# Reading a Nanobody Against YloU, Swap by Swap

The target is the alkaline shock family protein YloU from Pseudonocardia.

Target sequence: MMRAQLDQLGRIARAVLDCPDVVSLHAGPTGRIASATATGRIVGLLFQGQCLVVGVIAERDTTNAEVTASVRRAVRPLLPGPMAVTVIVSAPRPSTAGV

Starting nanobody, numbered straight along the chain: EVQLVESGGGLVQAGDSLRLSCTASGRTSSIYYMAWFRQAPGKEREFVSVISWSSGSTDYADSVRGRFSISADSAKNTVYLQMNSLKPEDTAVYYCAVETKEVEASLKNKYLYSHWGQGTQVTVSS

Backbone model:
């Protein structure tokens, strides 16, 4: 992976995390949304073909449509050309009452 | 909003020690990680050390491992960087950084940090 592309993933992660309606990056329902960078792994971002896949957990009072729009707007300036952005919104994990 | 203030920088000779401090204020209950980065003239800002606020786990850049030690005083919302056996190559502006969201990613990546201090200069003369 070229250094410039690996820096891009870090910048994309920051842009997503800066969205007020995003709680965190998330690997998705099957755990497969993740990428390697020069400094290690980033969960919640994956380039797949000509698409960027972004996995997130949204804030409690935010709809999937709202958070998808926010994430797309945040990452669009960081992407070359008309690359598609797919946002996978996962539900927050329930309260951790177990052992 | 989190505000960060670094202190403790200065001019020292090779072999000396310095202790940097970074105090966080504002919405400090949301801090997950606090880190030190440094930037020498003409170079990119590089990772130095990080501490996890919840676990106390630490990590270091290879160039400083064994010489530098990060610690925290959570009661004062302060992290410290103890820098021993300083070398001229350690000359840089040292920045404190904070991430306020839990992330599953390498904490050495400067783009993952949401808040930064203004920096404190460390100069090590030979």
């Amino acid at each position: 992976m070229m250094r410039a592309q690996l820096d891009q993933l870090g910048r994309i992660a920051r842009a997503v995390l800066d969205c007020p309606d995003v709680v965190s990056l998330h690997a998705g329902p099957t755990g497969r949304i993740a990428s390697a960078t020069a400094t290690g792994r980033i969960v919640g971002l994956l380039f797949q073909g000509q698409c960027l896949v972004v996995g997130v957990i949204a804030e409690r009072d935010t709809t999937n449509a709202e958070v998808t729009a926010s994430v797309r707007r945040a990452v669009r300036p960081l992407l070359p050309g008309p690359m598609a952005v797919t946002v996978i919104v996962s539900a927050p994990r329930p309260s951790t009452a177990g052992v | 909003e989190v505000q960060l203030v670094e202190s403790g920088g200065g001019l020292v000779q090779a072999g000396d020690s310095l202790r940097l401090s970074c105090t966080a204020s504002g919405r400090t209950s949301s801090i997950y990680y606090m880190a030190w980065f440094r930037q020498a003239p003409g170079k990119e800002r590089e990772f130095v050390s990080v501490i996890s606020w919840s676990s106390g786990s630490t990590d270091y850049a290879d160039s400083v491992r064994g010489r530098f030690s990060i610690s925290a005083d959570s009661a004062k919302n302060t992290v410290y960087l103890q820098m021993n056996s300083l070398k001229p190559e350690d000359t840089a502006v040292y920045y404190c950084a904070v991430e306020t969201k839990e992330v599953e990613a390498s904490l050495k990546n400067k783009y993952l940090y949401s808040h930064w201090g203004q920096g404190t200069q460390v100069t090590v003369s030979s």

Every structure and binding effect described here is a computer prediction, not something measured at the bench.

## K108Y

What happens when K108, in the nanobody's third binding loop (CDR3), becomes tyrosine? The swap is predicted to be helpful, and it is kept. In the starting design, K108 rests against the target's T39, a loop residue. Y108 keeps that contact, and its side chain adds hydrogen bonds to the backbone of T39 and G40. Nearby, the binder's S106 turns from the backbone of T39 to that of R41, and N109 now bonds to the backbone of L6. A plausible reason is that tyrosine offers both a broad ring and a polar hydroxyl.

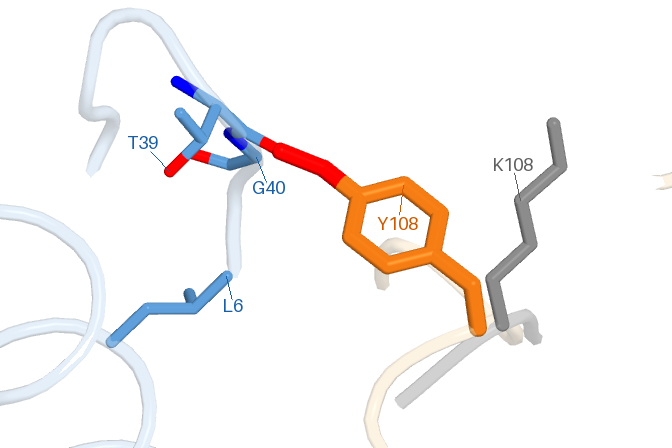
K108Y, with the old side chain in gray, the new one in orange and the target's L6, T39 and G40 in blue. Only one of the repeated predictions is pictured each time, with dashes for its possible hydrogen bonds; only those that persist from model to model count as bonds in the text.

## S106T and N109S

Two CDR3 residues change together here: can S106 take a threonine while N109 takes a serine? Yes, with a predicted gain, and the pair joins the current lead. T106 keeps its hydrogen bonds to the backbone of the target's R41, on a strand, and also touches G40. S109 gives up N109's bond to the L6 backbone, but it rests against L6 and hydrogen-bonds to D7, both on a helix. Y108 loses its listed contacts with T39 and G40, so the gain isn't free. Threonine's extra methyl may help against G40, though this round can't divide the credit between the swaps.

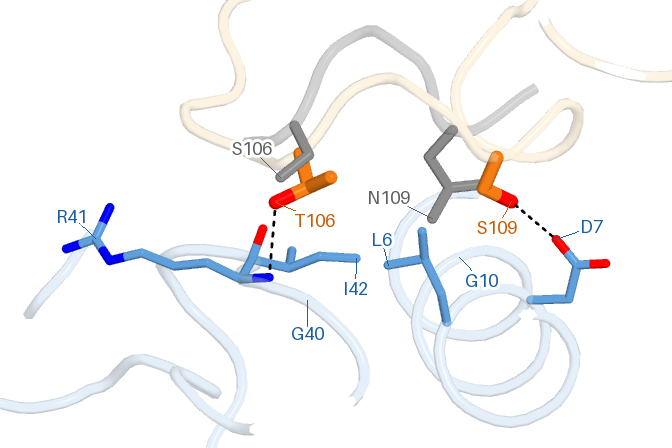
S106T and N109S, shown with the target's L6, D7, G10, G40, R41 and I42.

## E104D

Does it matter if E104, in the middle of CDR3, is shortened to aspartate? Predicted binding is essentially unchanged, so the current lead stays as it is. E104 forms a salt bridge with the target's R41, and it pairs backbone to backbone with V43 while lying against it. D104 does all of this too. The one listed loss is elsewhere, where the binder's V103 no longer touches L17. Both acids carry the same negative charge, which probably matters more here than the difference in length.

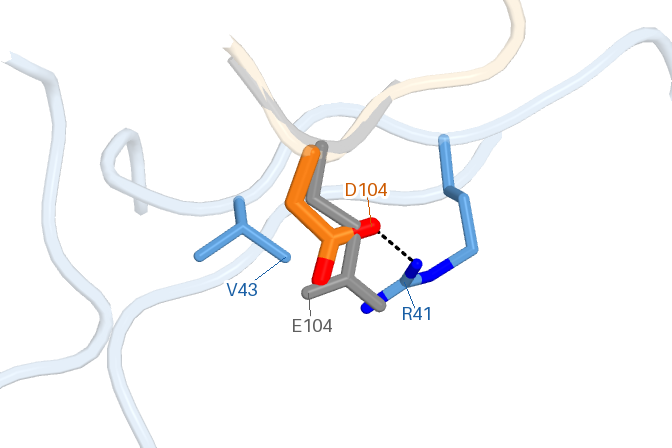
E104D, shown with the target's R41 and V43.

## T106Y and S109H

What if the two small CDR3 residues, T106 and S109, become tyrosine and histidine? This pair is predicted to destabilize the complex severely, and the current lead stands. T106 had been touching G40 and bonding to R41's backbone, while S109 had been meeting L6 and D7. With the new residues, the model can't place the nanobody reliably, so there are no new contacts to read. Both replacements are much larger, and crowding is a reasonable suspicion, but the round doesn't show which one does the damage.

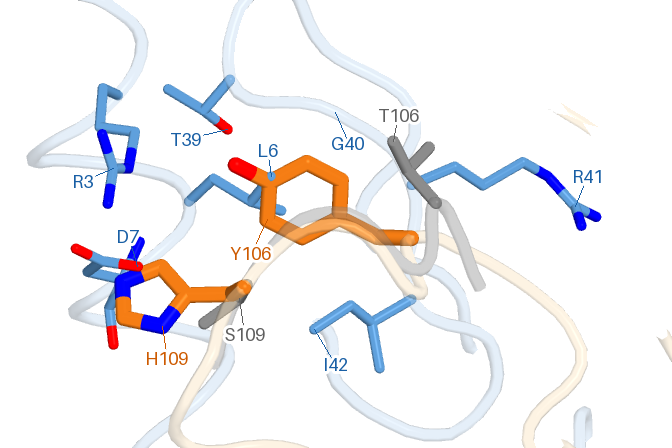
T106Y and S109H laid onto the earlier design's pose, with the target's R3, L6, D7, T39, G40, R41 and I42.

## E102R and S114D

Can CDR3 tolerate a charge reversal at E102 together with a new acid at S114? The predicted loss is large, and neither swap is kept. In the current lead, E102 only grazes the target's L17, S24 and L25, and S114 makes slight contact with R14. The altered complex has no dependable predicted arrangement. Since the target surface already met by this loop includes R14 and R41, a positive charge at 102 may be unwelcome, but S114D changes at the same time.

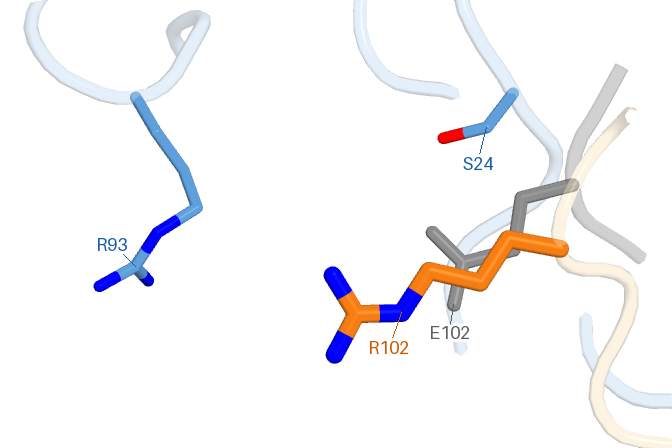
E102R, shown with the target's S24 and R93.

## Y32L and L112R

How does the complex respond when Y32, in the first binding loop (CDR1), becomes leucine and L112, in CDR3, becomes arginine? Predicted binding is greatly reduced, so the current lead is untouched. Y32 has no lasting contact with the target. L112 does more: its side chain lies against G10 and I42, and its backbone hydrogen-bonds to R14. No trustworthy pose emerges for the double change. Arginine puts a charge where a greasy side chain had been, a likely problem, although Y32L can't be cleared.

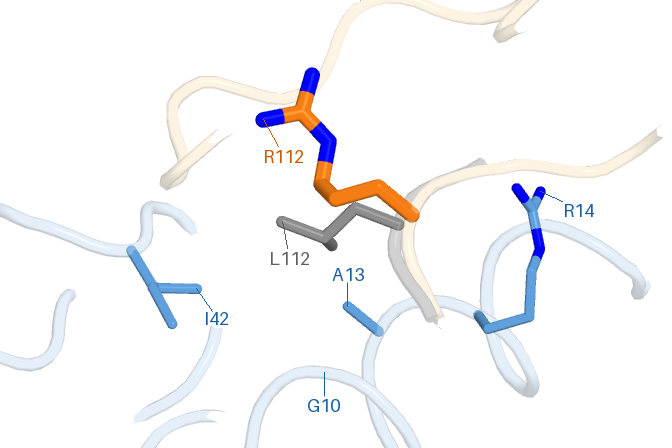
L112R, shown with the target's G10, A13, R14 and I42.

## Y32N and S114Q

What if Y32 in CDR1 becomes asparagine and S114 in CDR3 becomes glutamine? The pair is predicted to be very harmful and is dropped. Yet Q114 gains what S114 lacked, a hydrogen bond to R14 and firmer contact with it, and Y108 touches T39 again. The losses lie elsewhere in CDR3: E104 no longer pairs with V43's backbone, and T106 loses its hydrogen bonds to R41's backbone. N32, like Y32, has no steady contact. The lost strand pairing may outweigh the gain at R14, but the contacts don't say which swap disturbs it.

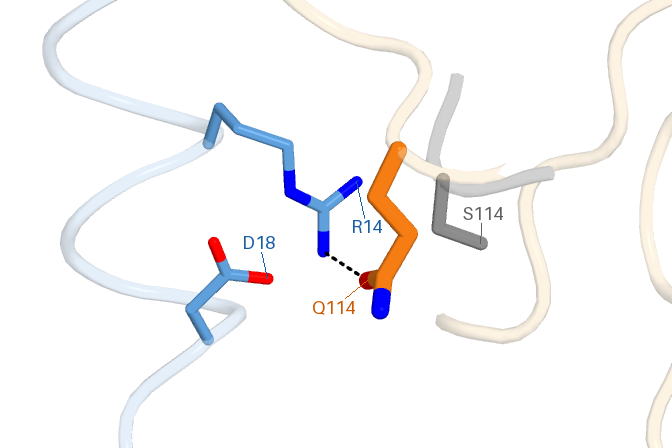
S114Q, shown with the target's R14 and D18.

## Y32R and K101Y

Can a tyrosine do the work of K101 in CDR3 while Y32 in CDR1 becomes arginine? The answer is a large predicted loss, and the current lead remains. K101's side chain hydrogen-bonds to the backbone of L17, C19 and V22, where a target helix gives way to a loop, and it also lies along L17. After the swaps, the predicted placement is too uncertain to interpret. Tyrosine lacks lysine's long, flexible, charged chain, which may be what this site uses. Y32R remains a possible contributor.

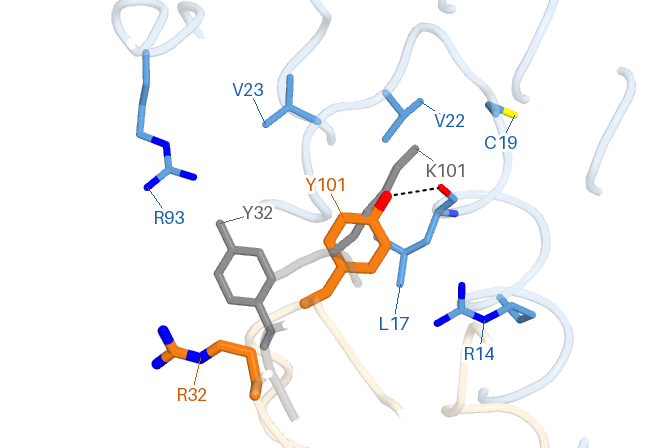
K101Y and Y32R, shown with the target's R14, L17, C19, V22, V23 and R93.

## S114D

With S114 changed to aspartate and nothing else altered, does an acid facing R14 help? No: the swap is predicted to be harmful, plainly so, and is not carried forward. The new contacts look attractive, because D114 forms a salt bridge with R14 where S114 barely met it. Meanwhile K101 loses its hydrogen bond to C19's backbone. E99 already supplies a negative charge to R14, so a second may add little, though the contacts don't fully account for the loss.

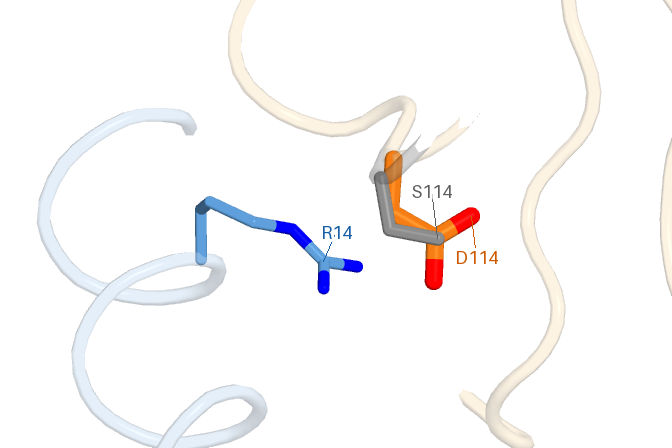
S114D, shown with the target's R14.

## A105Q and T106Y

Do neighboring CDR3 residues A105 and T106 have room for glutamine and tyrosine? The two swaps are predicted to destabilize the complex badly, and the current lead holds. A105 sits against I42, and T106 against G40 with hydrogen bonds to R41's backbone. The model finds no convincing pose for the new pair. Both side chains are bulkier than those they replace, which may be too much beside this strand, but neither is tested alone here.

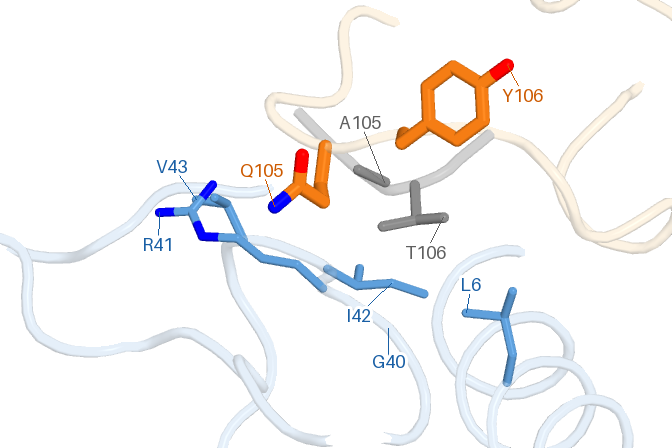
T106Y and A105Q laid onto the earlier design's pose, with the target's L6, G40, R41, I42 and V43.

## A105D and Y111S

What follows when A105 becomes aspartate and Y111, further along CDR3, becomes serine? Predicted binding falls sharply, so both swaps are left behind. Y111 had been spread across D7, G10 and R11 on the target's helix, with a hydrogen bond to R11, while A105 touched I42. The changed design can't be positioned with any assurance. Serine has no ring to cover that helix, which is a likely cost, but A105D may share the blame.

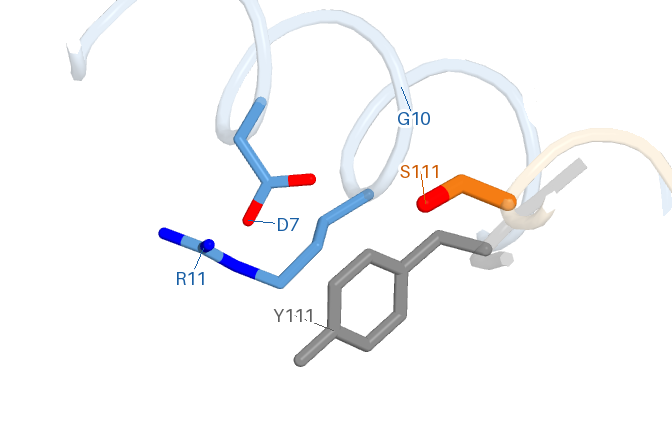
Y111S, shown with the target's D7, G10 and R11.

## Y111H and S114H

Would histidine serve at both Y111 and S114 in CDR3? The predicted loss is again large, and the current lead doesn't change. Histidine replaces the tyrosine that covers D7, G10 and R11, and the serine that only brushes R14. The resulting interface can't be read, as its pose is unreliable. Histidine is aromatic but smaller than tyrosine and has no hydroxyl, so it may be a poor stand-in at 111. S114H clouds that reading.

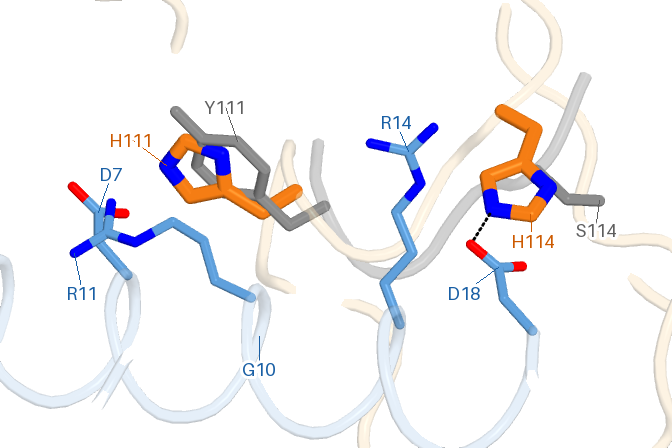
Y111H and S114H, shown with the target's D7, G10, R11, R14 and D18.

## V103S and S109L

What if two CDR3 residues trade character, V103 becoming polar serine and S109 becoming greasy leucine? The trade is predicted to be strongly harmful, and it goes no further. V103 touches L17, while S109 rests on L6 and hydrogen-bonds to D7. No dependable arrangement is predicted afterward. Leucine's side chain can't hydrogen-bond to D7, one plausible cost, but V103S arrives in the same round.

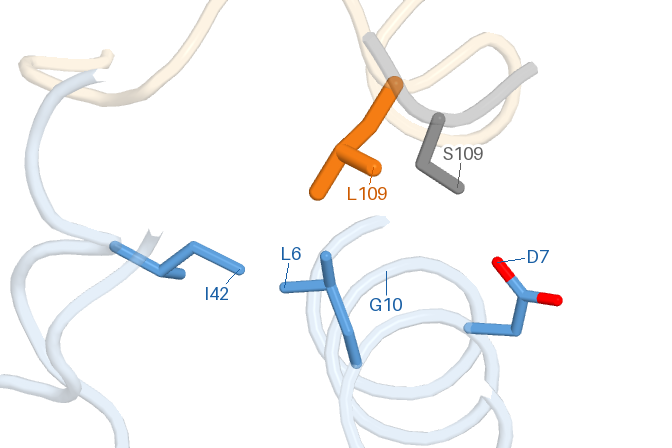
S109L, shown with the target's L6, D7, G10 and I42.

## T106D and L112Q

Can CDR3 carry aspartate at T106 and glutamine at L112? Together they bring a severe predicted loss, and the current lead is kept. T106 contributes its contact with G40 and its bonds to R41's backbone; L112 contributes its contacts with G10 and I42 and a backbone bond to R14. The model no longer settles on a believable complex. Glutamine is polar where leucine is greasy, which may suit I42 poorly, though T106D could matter as much.

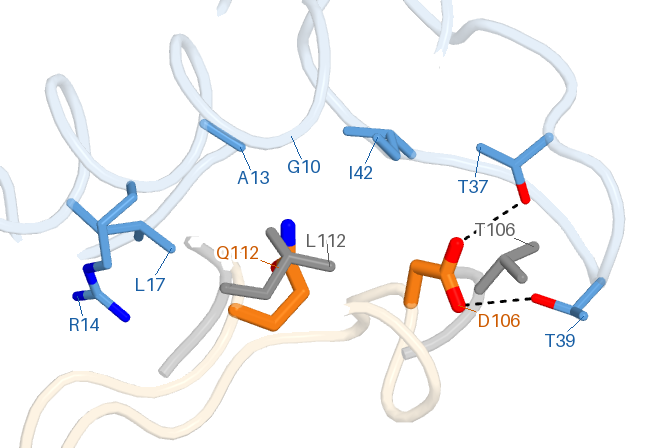
T106D and L112Q, shown with the target's G10, A13, R14, L17, T37, T39 and I42.

## K101H and Y111S

Is histidine a fair substitute for K101 when Y111 also becomes serine? This combination is predicted to destabilize the complex heavily, and the current lead survives. K101 had been bonding to the backbone of L17, C19 and V22, and Y111 covering D7, G10 and R11. Their replacements have no reliably predicted contacts. Histidine is shorter than lysine and less often charged, so it may not fill the same role, but losing the tyrosine could also explain the result.

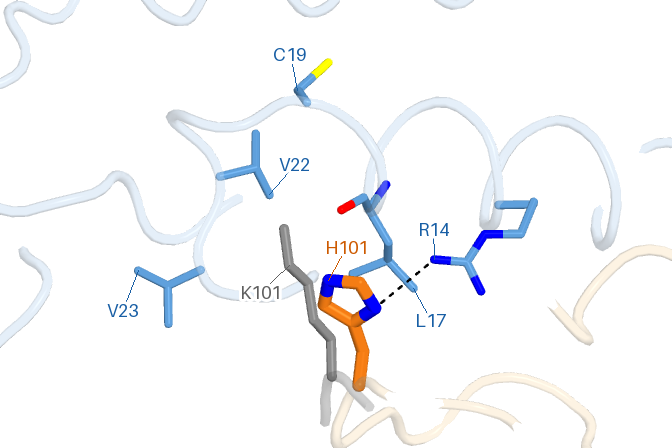
K101H, shown with the target's R14, L17, C19, V22 and V23.

## A105S

On its own, is serine at A105 a small enough change to pass? It is not: predicted binding is reduced, a plain loss, and alanine stays. S105 gains a side-chain hydrogen bond to V43's backbone but gives up A105's contact with I42. Elsewhere, E104 loses its backbone pairing with V43 and S109 its bond to D7, while Y108 regains T39. A polar side chain may simply suit the place beside I42 less well than alanine does.

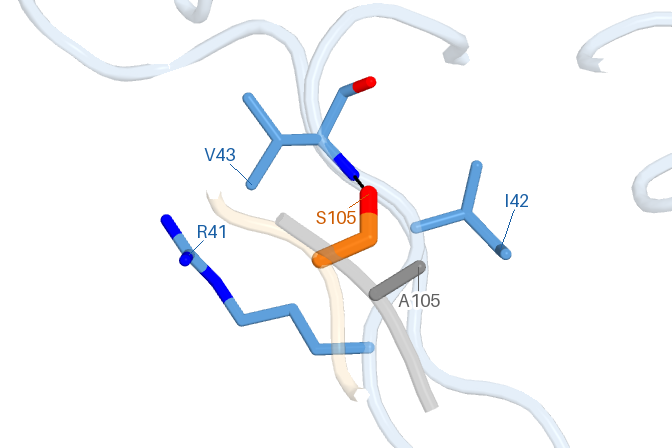
A105S, shown with the target's R41, I42 and V43.

## E99I and E104D

What if E99, near the start of CDR3, becomes isoleucine while E104 becomes aspartate? Together they are predicted to stabilize the complex, and both enter the current lead. That is surprising on contacts alone, since E99's salt bridge with R14 disappears and I99 has no steady partner. D104 keeps E104's salt bridge with R41 and its hold on V43. E104D made no difference when tried alone, so E99I probably brings most of the gain, unless the two depend on each other. The contacts don't explain why.

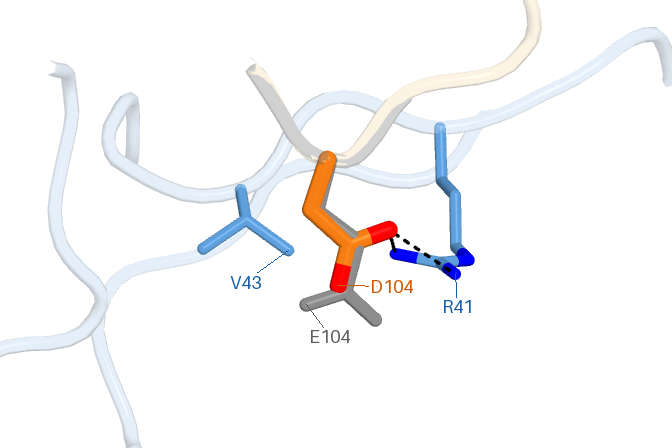
E104D, shown with the target's R41 and V43.

## A105N and Y111K

Can the improved loop accept asparagine at A105 and lysine at Y111? The predicted loss is large, and the current lead stays in place. A105 still meets I42 in that lead, and Y111 still covers D7, G10 and R11. The altered pair yields no pose worth interpreting. Lysine lacks tyrosine's ring and brings a positive charge to a site that includes R11, a likely mismatch, though A105N may add to the harm.

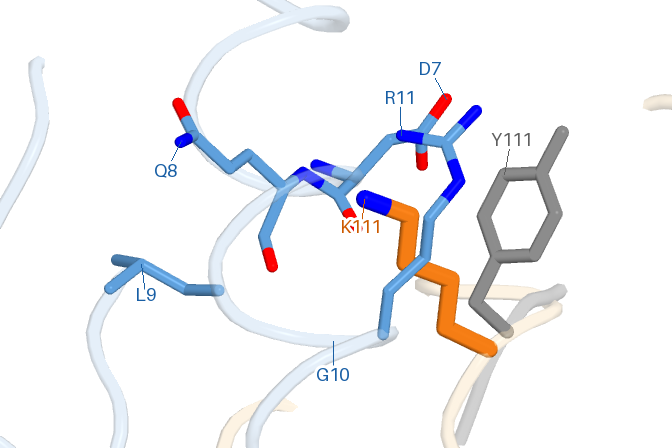
Y111K laid onto the earlier design's pose, with the target's D7, Q8, L9, G10 and R11.

## The overall best design

Which design finishes ahead? It is the current lead, carrying E99I, E104D, S106T, K108Y and N109S, and its predicted binding is far better than the starting nanobody's.

Final sequence: EVQLVESGGGLVQAGDSLRLSCTASGRTSSIYYMAWFRQAPGKEREFVSVISWSSGSTDYADSVRGRFSISADSAKNTVYLQMNSLKPEDTAVYYCAVITKEVDATLYSKYLYSHWGQGTQVTVSS

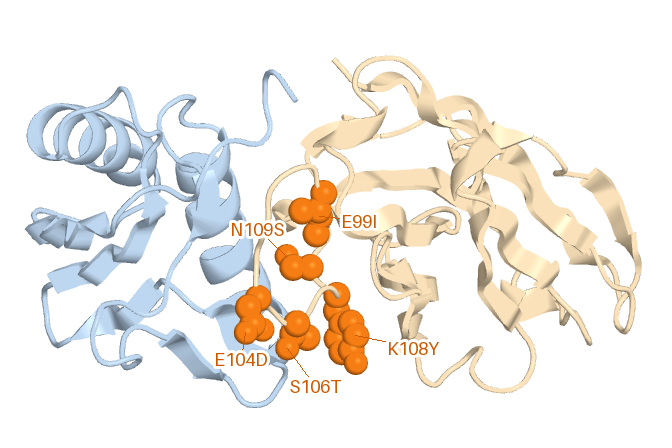
The whole final complex, with the target in pale blue, the binder in pale orange and the side chains that differ from the start as orange spheres.

## What this target wants from a binder

What do the predictions favor? A CDR3 that lies along both the helix from L6 to L17 and the strand from G40 to V43.

On the strand side, they favor an acid at 104 to pair with R41, and either length will do. Position 105 wants small, nonpolar alanine: serine alone is harmful, and every larger polar residue tried there fails in company. Threonine fits at 106, while tyrosine and aspartate appear only in failed pairs.

On the helix side, tyrosine at 111 looks valuable, since serine, histidine and lysine all fall in pairs. Leucine at 112 and lysine at 101 look similar, with the same doubt. Small, polar serine suits 109, where histidine and leucine come with losses. V103 is worth keeping, though its only test was shared.

Tyrosine at 108 improves on lysine, even though its contacts fade in later leads. E102 forms a salt bridge with R93 in the final model, one more reason to be wary of a positive charge there.

What should be avoided? Adding acids simply to reach R14: S114D gains a salt bridge and still loses, while giving up E99's accompanies a gain. Y32 was never changed alone, so its role stays open. A new contact, then, is a clue to better binding, not a guarantee of it.